A nanobody against the hydrogenase maturation factor HypA

The target is HypA from Methylococcales: MHELSLCEDLLDQVKNLARQHQATKVASITVKIGVLSGVEPLLLQSAFEINRVDTIADGAVLIIERQAAQIVCEQCGIESEVPANRLYCPVCQSRDTRLTAGSEMILERLELDTLA

The starting nanobody, numbered sequentially rather than by an antibody scheme, is: QVQLQESGGGLVQPGGSLRLSCAASGDIRKFSIVGWYRQSPGKQRELVATIESSGIIIHVYSVKGRFTISRENAKNAWYLQMNSLKPEDTGVYYCHAESYGGRPSWGQGTQVTVSS

Co-folded model of the target and the binder:
């Protein structure tokens, strides 16, 4: 399952960050999923339930936020939030655009328990 | 050597708010991590919140939903907005930064006292 492999990579990043901050436990993990990423939130949640076992993140809640597609127009330079199926400039109607957000899953936030 | 200066501490009632500021003497884009730590009476200094250069935000769980860390690169500063303050938040708050080589910088601390 594609989401299982993505979740393994996510948890490796989380474990490294938790270790750097001497955390005893990860309490929550917040990720952004781009609408163009191909990542299914429910499948990612299921992969997380499998992969968290016996890790520092076993007690963590996974919070998934959606990220809209964002473009910059190469004709007029305006940045816009656009529907995933319409990647053209809403101002000048140019199709000469570059995607700047919405294509990836990214780690946004952690909440950690640390030694007191 | 970069110098860090905290401001914004004080005495507040439970449920109140404070905004801490950390001003750096140099370009904060050179830091891999910026953040806030606190030391309560009789305890060791503990993590409150950090921002990685990548943009990832890390909080200790006890401040989730109440504290917000932010950064202004143009002003060489970062902030801690503290809402819904509780007596257990009382302590000395230190701004903290690390270079990409791992060298830490600390402020002198600012006192926050939450008491009725």
């Amino acid at each position: 399952m594609h989401e299982l492999s993505l979740c393994e990579d996510l948890l490796d990043q989380v474990k490294n960050l938790a270790r750097q901050h001497q955390a005893t436990k990860v309490a929550s993990i917040t990720v952004k999923i781009g609408v163009l990423s191909g990542v299914e939130p429910l499948l990612l949640q299921s992969a997380f339930e499998i992969n968290r076992v016996d890790t520092i993140a076993d007690g963590a809640v996974l919070i998934i936020e959606r990220q809209a597609a964002q473009i910059v127009c190469e004709q007029c330079g305006i940045e816009s939030e656009v529907p995933a199926n319409r990647l053209y400039c809403p101002v000048c109607q140019s199709r000469d655009t570059r995607l700047t957000a919405g294509s990836e899953m990214i780690l946004e936030r952690l909440e950690l328990d640390t030694l007191a | 050597q970069v110098q860090l200066q905290e401001s914004g501490g004080g005495l507040v009632q439970p449920g109140g708010s404070l905004r801490l500021s950390c001003a750096a003497s140099g370009d904060i884009r050179k830091f891999s991590i910026v953040g806030w730590y606190r030391q309560s009476p009789g305890k060791q200094r503990e993590l409150v919140a950090t921002i990685e250069s990548s943009g990832i935000i890390i909080h200790v769980y006890s401040v989730k939903g109440r504290f917000t860390i932010s950064r202004e690169n143009a002003k060489n500063a970062w902030y801690l907005q503290m809402n819904s303050l509780k007596p257990e938040d009382t302590g000395v708050y230190y701004c903290h930064a690390e270079s990409y080589g791992g060298r830490p910088s600390w402020g002198q601390g600012t006192q926050v006292t939450v008491s009725s």

All structures and binding changes described here are computed predictions, not experimental observations.

The first mutant carries G55A and I58P in CDR2. Binder Gly55 only grazes target Glu108, while Ile58 nestles among target Leu17, His21, Leu110 and Leu112. Predicted affinity falls sharply, and no reliable bound arrangement emerges. Proline probably sacrifices hydrophobic contact and distorts the backbone, though the alanine may share the blame.

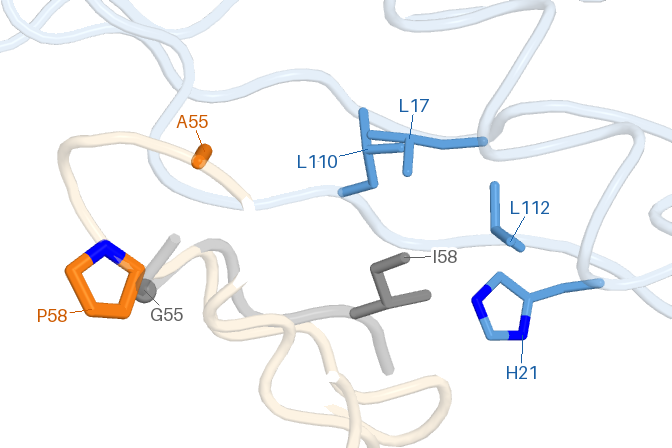
I58P and G55A laid onto the earlier pose, with old side chains gray, new ones orange, and target Leu17, His21, Leu110 and Leu112 blue. The close-ups each come from a single predicted structure, whose polar contacts are dashed; the text counts only contacts that most of the models share.

I57A shortens a binder residue that rests against target Arg109 and forms backbone hydrogen bonds with target Glu108 and Leu110. The mutant is predicted to bind far worse and cannot be placed with confidence. Alanine could make the same backbone bonds, so the side chain seems to matter, perhaps by favoring an extended strand.

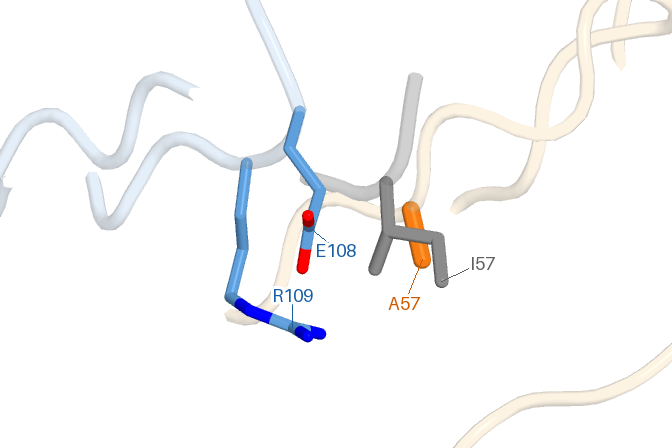
I57A laid onto the earlier pose, beside target Glu108 and Arg109.

I56L comes paired with P104Q. Binder Ile56 touches target Leu17 and Leu107, whereas Pro104, in CDR3, has no lasting contact. Predicted affinity rises, and this mutant becomes the incumbent, the design on which further swaps are made. Leu56 lies along target Leu107, Glu108 and Arg109, and binder His59 gains contact with target Arg109 and Glu111, hydrogen-bonding to the latter. Gln104 stays off the interface, so a better fit of leucine is the likelier cause, although it is not tested alone.

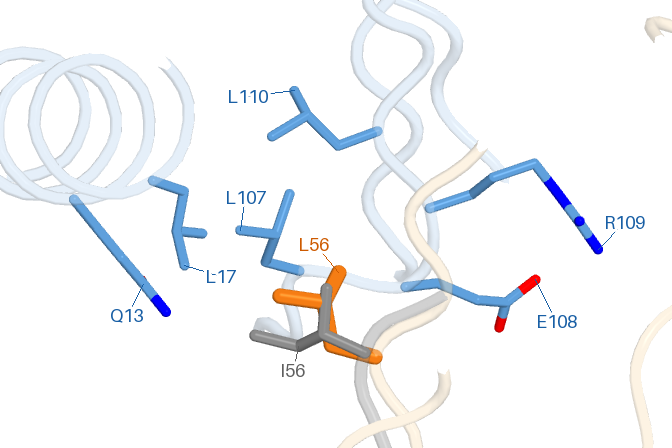
I56L among target Gln13, Leu17, Leu107, Glu108, Arg109 and Leu110.

L56F and I57V enlarge the leucine beside target Leu107 and trim the isoleucine on target Arg109. Predicted binding is much weaker than the incumbent's, with no dependable pose. The ring may be too bulky, or valine too short.

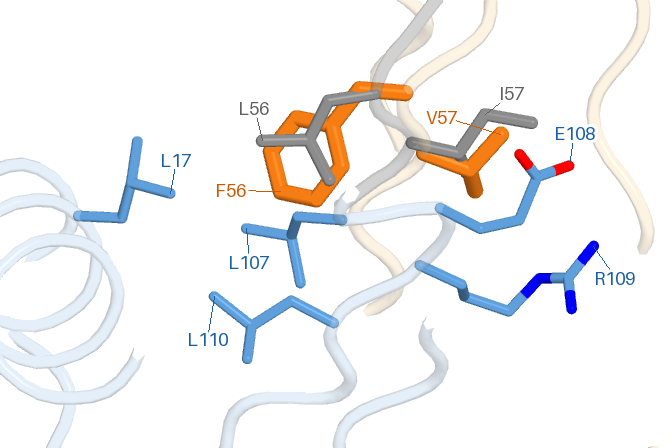
L56F and I57V with target Leu17, Leu107, Glu108, Arg109 and Leu110.

The next mutant combines E52R, at a residue that brushes target Leu17, with I58D, at the isoleucine among the target's leucines and His21. It is predicted to bind far worse, and its placement is uncertain. Burying a carboxylate among leucines should be costly, though the arginine's part cannot be separated.

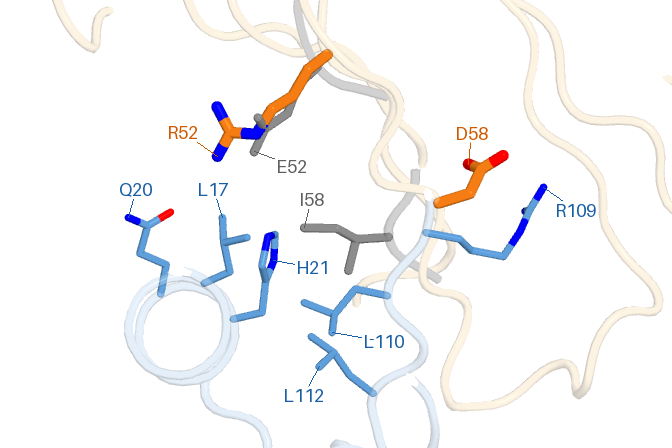
I58D and E52R laid onto the earlier pose, with target Leu17, Gln20, His21, Arg109, Leu110 and Leu112.

L56Q and I57F put an amide where leucine lines target Leu107 through Arg109, and a ring where isoleucine meets target Arg109. The pair is predicted to impair binding severely. No convincing complex forms; lost hydrophobic contact at position 56 and crowding at 57 are both plausible.

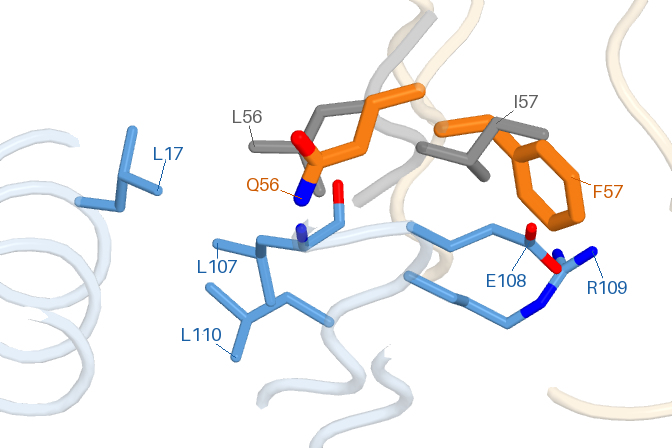
L56Q and I57F laid onto the earlier pose, with target Leu17 and Leu107 through Leu110.

I58H alone replaces the binder side chain that meets target Leu17, His21, Leu110 and Leu112. Predicted affinity falls steeply, leaving no trustworthy pose. Here the loss belongs to one swap, and it suggests that this largely nonpolar patch suits an aliphatic side chain much better than a polar ring.

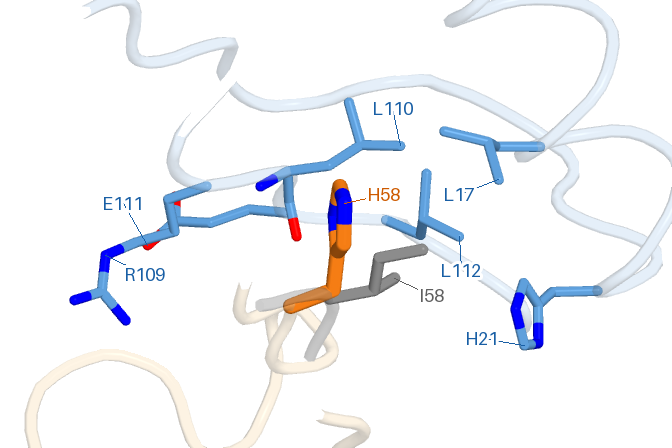
I58H laid onto the earlier pose, with target Leu17, His21 and Arg109 through Leu112.

I57Q changes the isoleucine that leans on target Arg109 and pairs with the target backbone. This mutant is predicted to bind better and becomes the incumbent. Gln57 keeps those contacts, while binder His59 loses its hold on target Glu111 and binder Lys64 loses a salt bridge to the same residue. The contacts do not explain the gain. Possibly glutamine, unlike alanine, is long enough to support the strand while suiting its charged surroundings better than isoleucine.

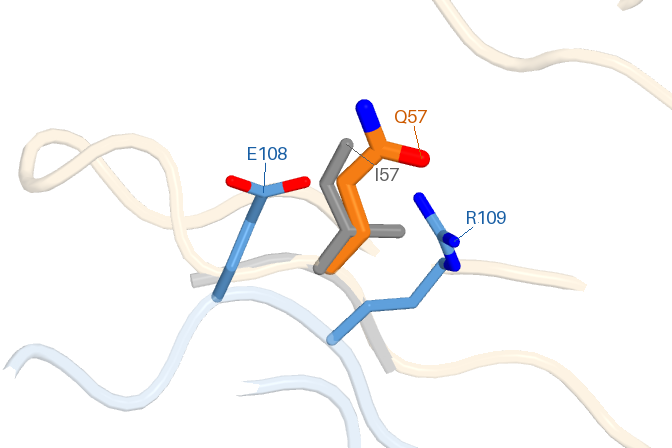
I57Q beside target Glu108 and Arg109.

G55R and H59K introduce two positive charges. Binder Gly55 skims target Glu108; His59 touches target Arg109 and makes backbone bonds to target Leu110 and Leu112. Predicted binding is far weaker, and no pose is well defined. Repulsion from target Arg109 could contribute, as could the loss of glycine's flexibility.

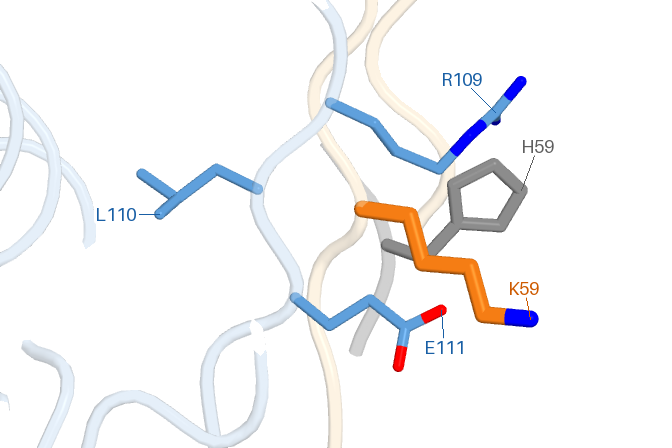
H59K with target Arg109, Leu110 and Glu111.

V34G removes a CDR1 side chain that has no persistent contact with the target. The swap is predicted to impair binding. Gly34 makes no steady contact either, so the effect is presumably indirect, perhaps through poorer support of the nanobody's fold.

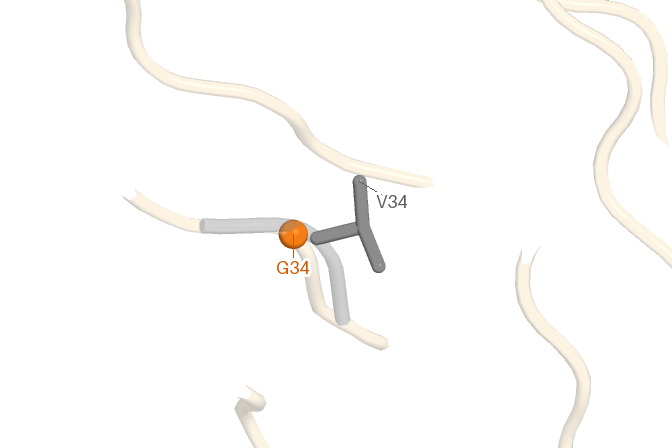
V34G, with no target residue near enough to draw.

I33L alters another CDR1 residue off the interface, and Q57I returns isoleucine to the position beside target Arg109. The mutant is inferior by the score. Its backbone bonds persist, and binder His59 and Lys64 regain their hydrogen bond and salt bridge to target Glu111. More polar contacts thus need not mean stronger predicted binding. The result agrees with the earlier preference for Gln57, though I33L may contribute.

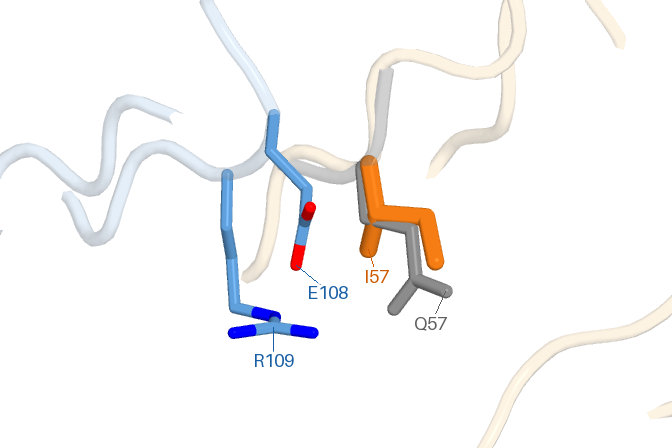
Q57I beside target Glu108 and Arg109.

E52D and G55P change two binder residues that lightly touch target Leu17 and Glu108, respectively. Predicted affinity falls a long way. Asp52 just reaches target His21, Pro55 has no steady partner, and binder Leu47 loses contact with target His21. These modest changes hardly account for the drop; proline may deny the CDR2 turn a shape that glycine allows.

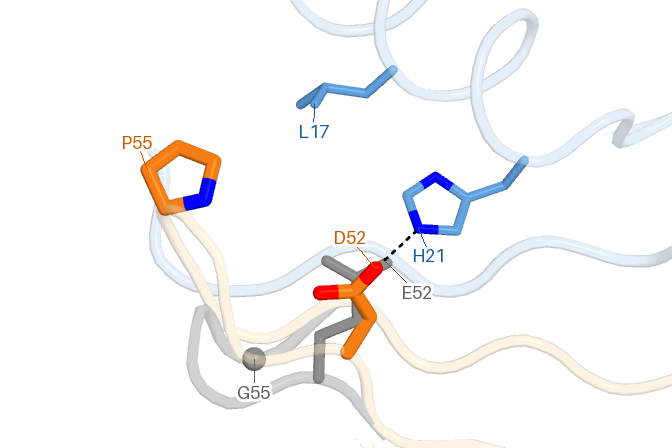
E52D and G55P near target Leu17 and His21, with the old binder laid onto the new pose.

E52Y and H59F replace the glutamate at the edge of target Leu17 and the histidine on target Arg109. Predicted binding is stronger, and both swaps pass into the incumbent. Tyr52 presses against target Leu17 and hydrogen-bonds to target His21, while Phe59 retains the histidine's contacts. Binder Gln57 and Ile58 draw away from target Arg109 and His21, respectively. Tyrosine's ring and hydroxyl seem well matched to a leucine and a histidine, but neither swap can be credited alone.

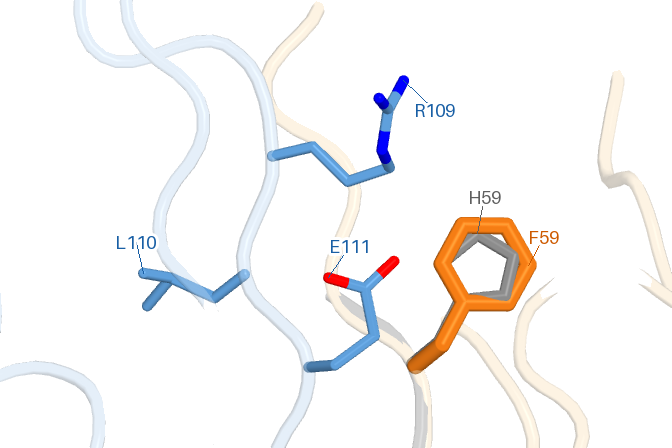
H59F with target Arg109, Leu110 and Glu111.

F59P acts on the binder residue that covers target Arg109 and pairs with the backbone of target Leu110 and Leu112. The mutant is predicted to bind much worse, with no credible placement. Proline lacks an amide hydrogen, so it probably breaks the strand pairing as well as removing the ring.

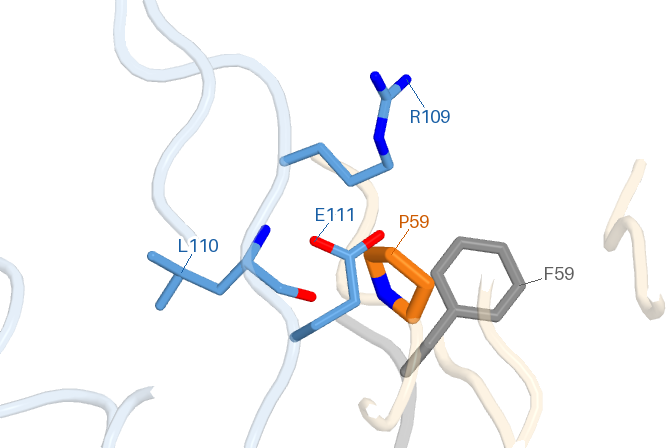
F59P laid onto the earlier pose, with target Arg109, Leu110 and Glu111.

Y52D and F59M exchange both aromatic residues, one against target Leu17 and His21, the other against target Arg109. Predicted affinity falls. Asp52 has no stable contact, and Met59 keeps only the backbone bonds. Binder Ile58 regains target His21, but binder Leu56 and Lys64 lose contacts they make in the incumbent, with target Leu17 and Ser28 respectively. Lost aromatic packing is a likely cause.

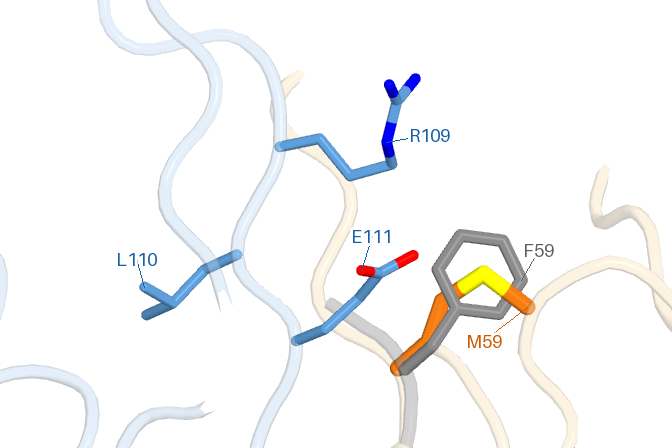
F59M with target Arg109, Leu110 and Glu111.

Q57P and I58D alter the residue bonded to the backbone of target Glu108 and Leu110, and its neighbor among target Leu17, Leu110 and Leu112. The mutant is far inferior by the score and finds no reliable pose. Either swap could suffice, since proline removes a backbone donor and aspartate brings charge to a nonpolar patch.

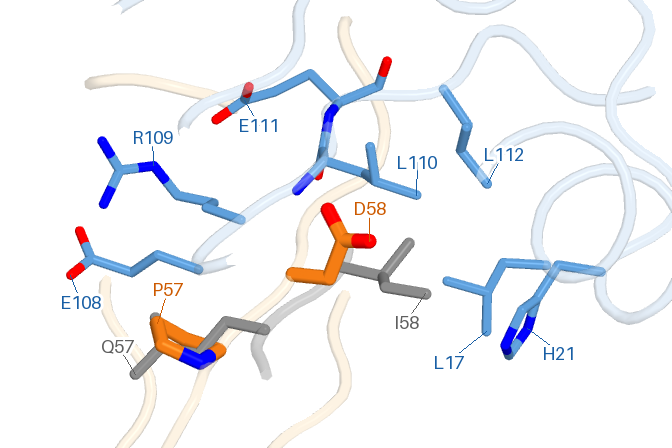
I58D and Q57P laid onto the earlier pose, with target Leu17, His21 and Glu108 through Leu112.

Y52H and L56I replace the tyrosine on target Leu17 and His21 and the leucine spanning target Leu17 and Leu107 through Arg109. Predicted binding is essentially unchanged, and the incumbent stays. His52 only brushes target Leu17, and Ile56 keeps just target Leu17 and Leu107. New contacts may compensate: binder Leu47 meets target Thr114, and binder Thr50 touches and hydrogen-bonds to target His21.

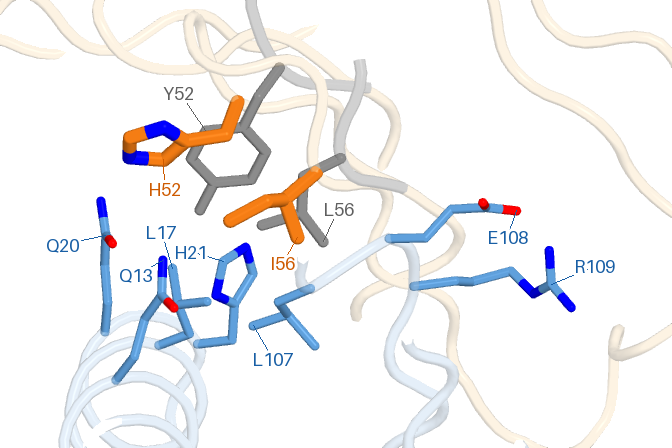
L56I and Y52H with target Gln13, Leu17, Gln20, His21 and Leu107 through Arg109.

The best design overall carries E52Y, I56L, I57Q, H59F and P104Q. It is predicted to bind far better than the starting nanobody, with a confidently modelled interface. Its sequence is: QVQLQESGGGLVQPGGSLRLSCAASGDIRKFSIVGWYRQSPGKQRELVATIYSSGLQIFVYSVKGRFTISRENAKNAWYLQMNSLKPEDTGVYYCHAESYGGRQSWGQGTQVTVSS

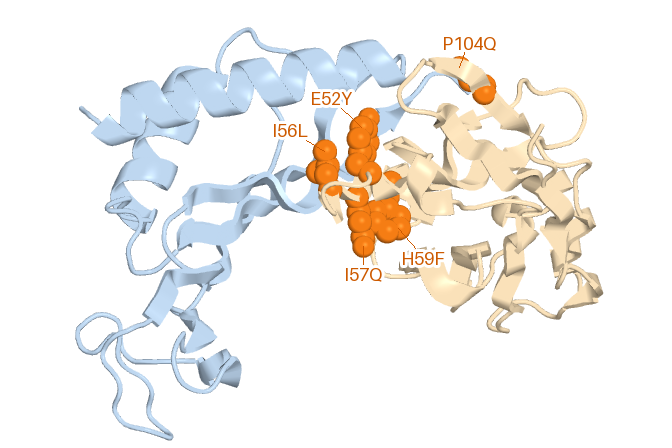
The whole final complex, with the target pale blue, the binder pale orange and side chains that differ from the start as orange spheres.

The predictions favor a binder that lays CDR2 along the HypA strand from Glu108 to Leu112. Binder positions 57, 59 and 61 supply the backbone hydrogen bonds, and Ile58 supplies an aliphatic side chain for target Leu17, Leu110 and Leu112. In the binder's framework, Tyr61 rests on target Ala27, and Lys64 reaches target Ser28 and Glu111, though neither is varied.

Around this core, the favored binder has leucine or isoleucine at 56, and glutamine at 57 in preference to isoleucine and especially alanine. It has rings at 52 and 59, with tyrosine facing the target helix at Leu17 and His21 and phenylalanine lying on target Arg109, although histidine at 52 does about as well when paired with Ile56. The predictions argue against proline in the pairing strand, polar or charged residues at 58, and glycine in place of Val34. They also favor keeping Gly55, with the caution that every swap there comes with a second change.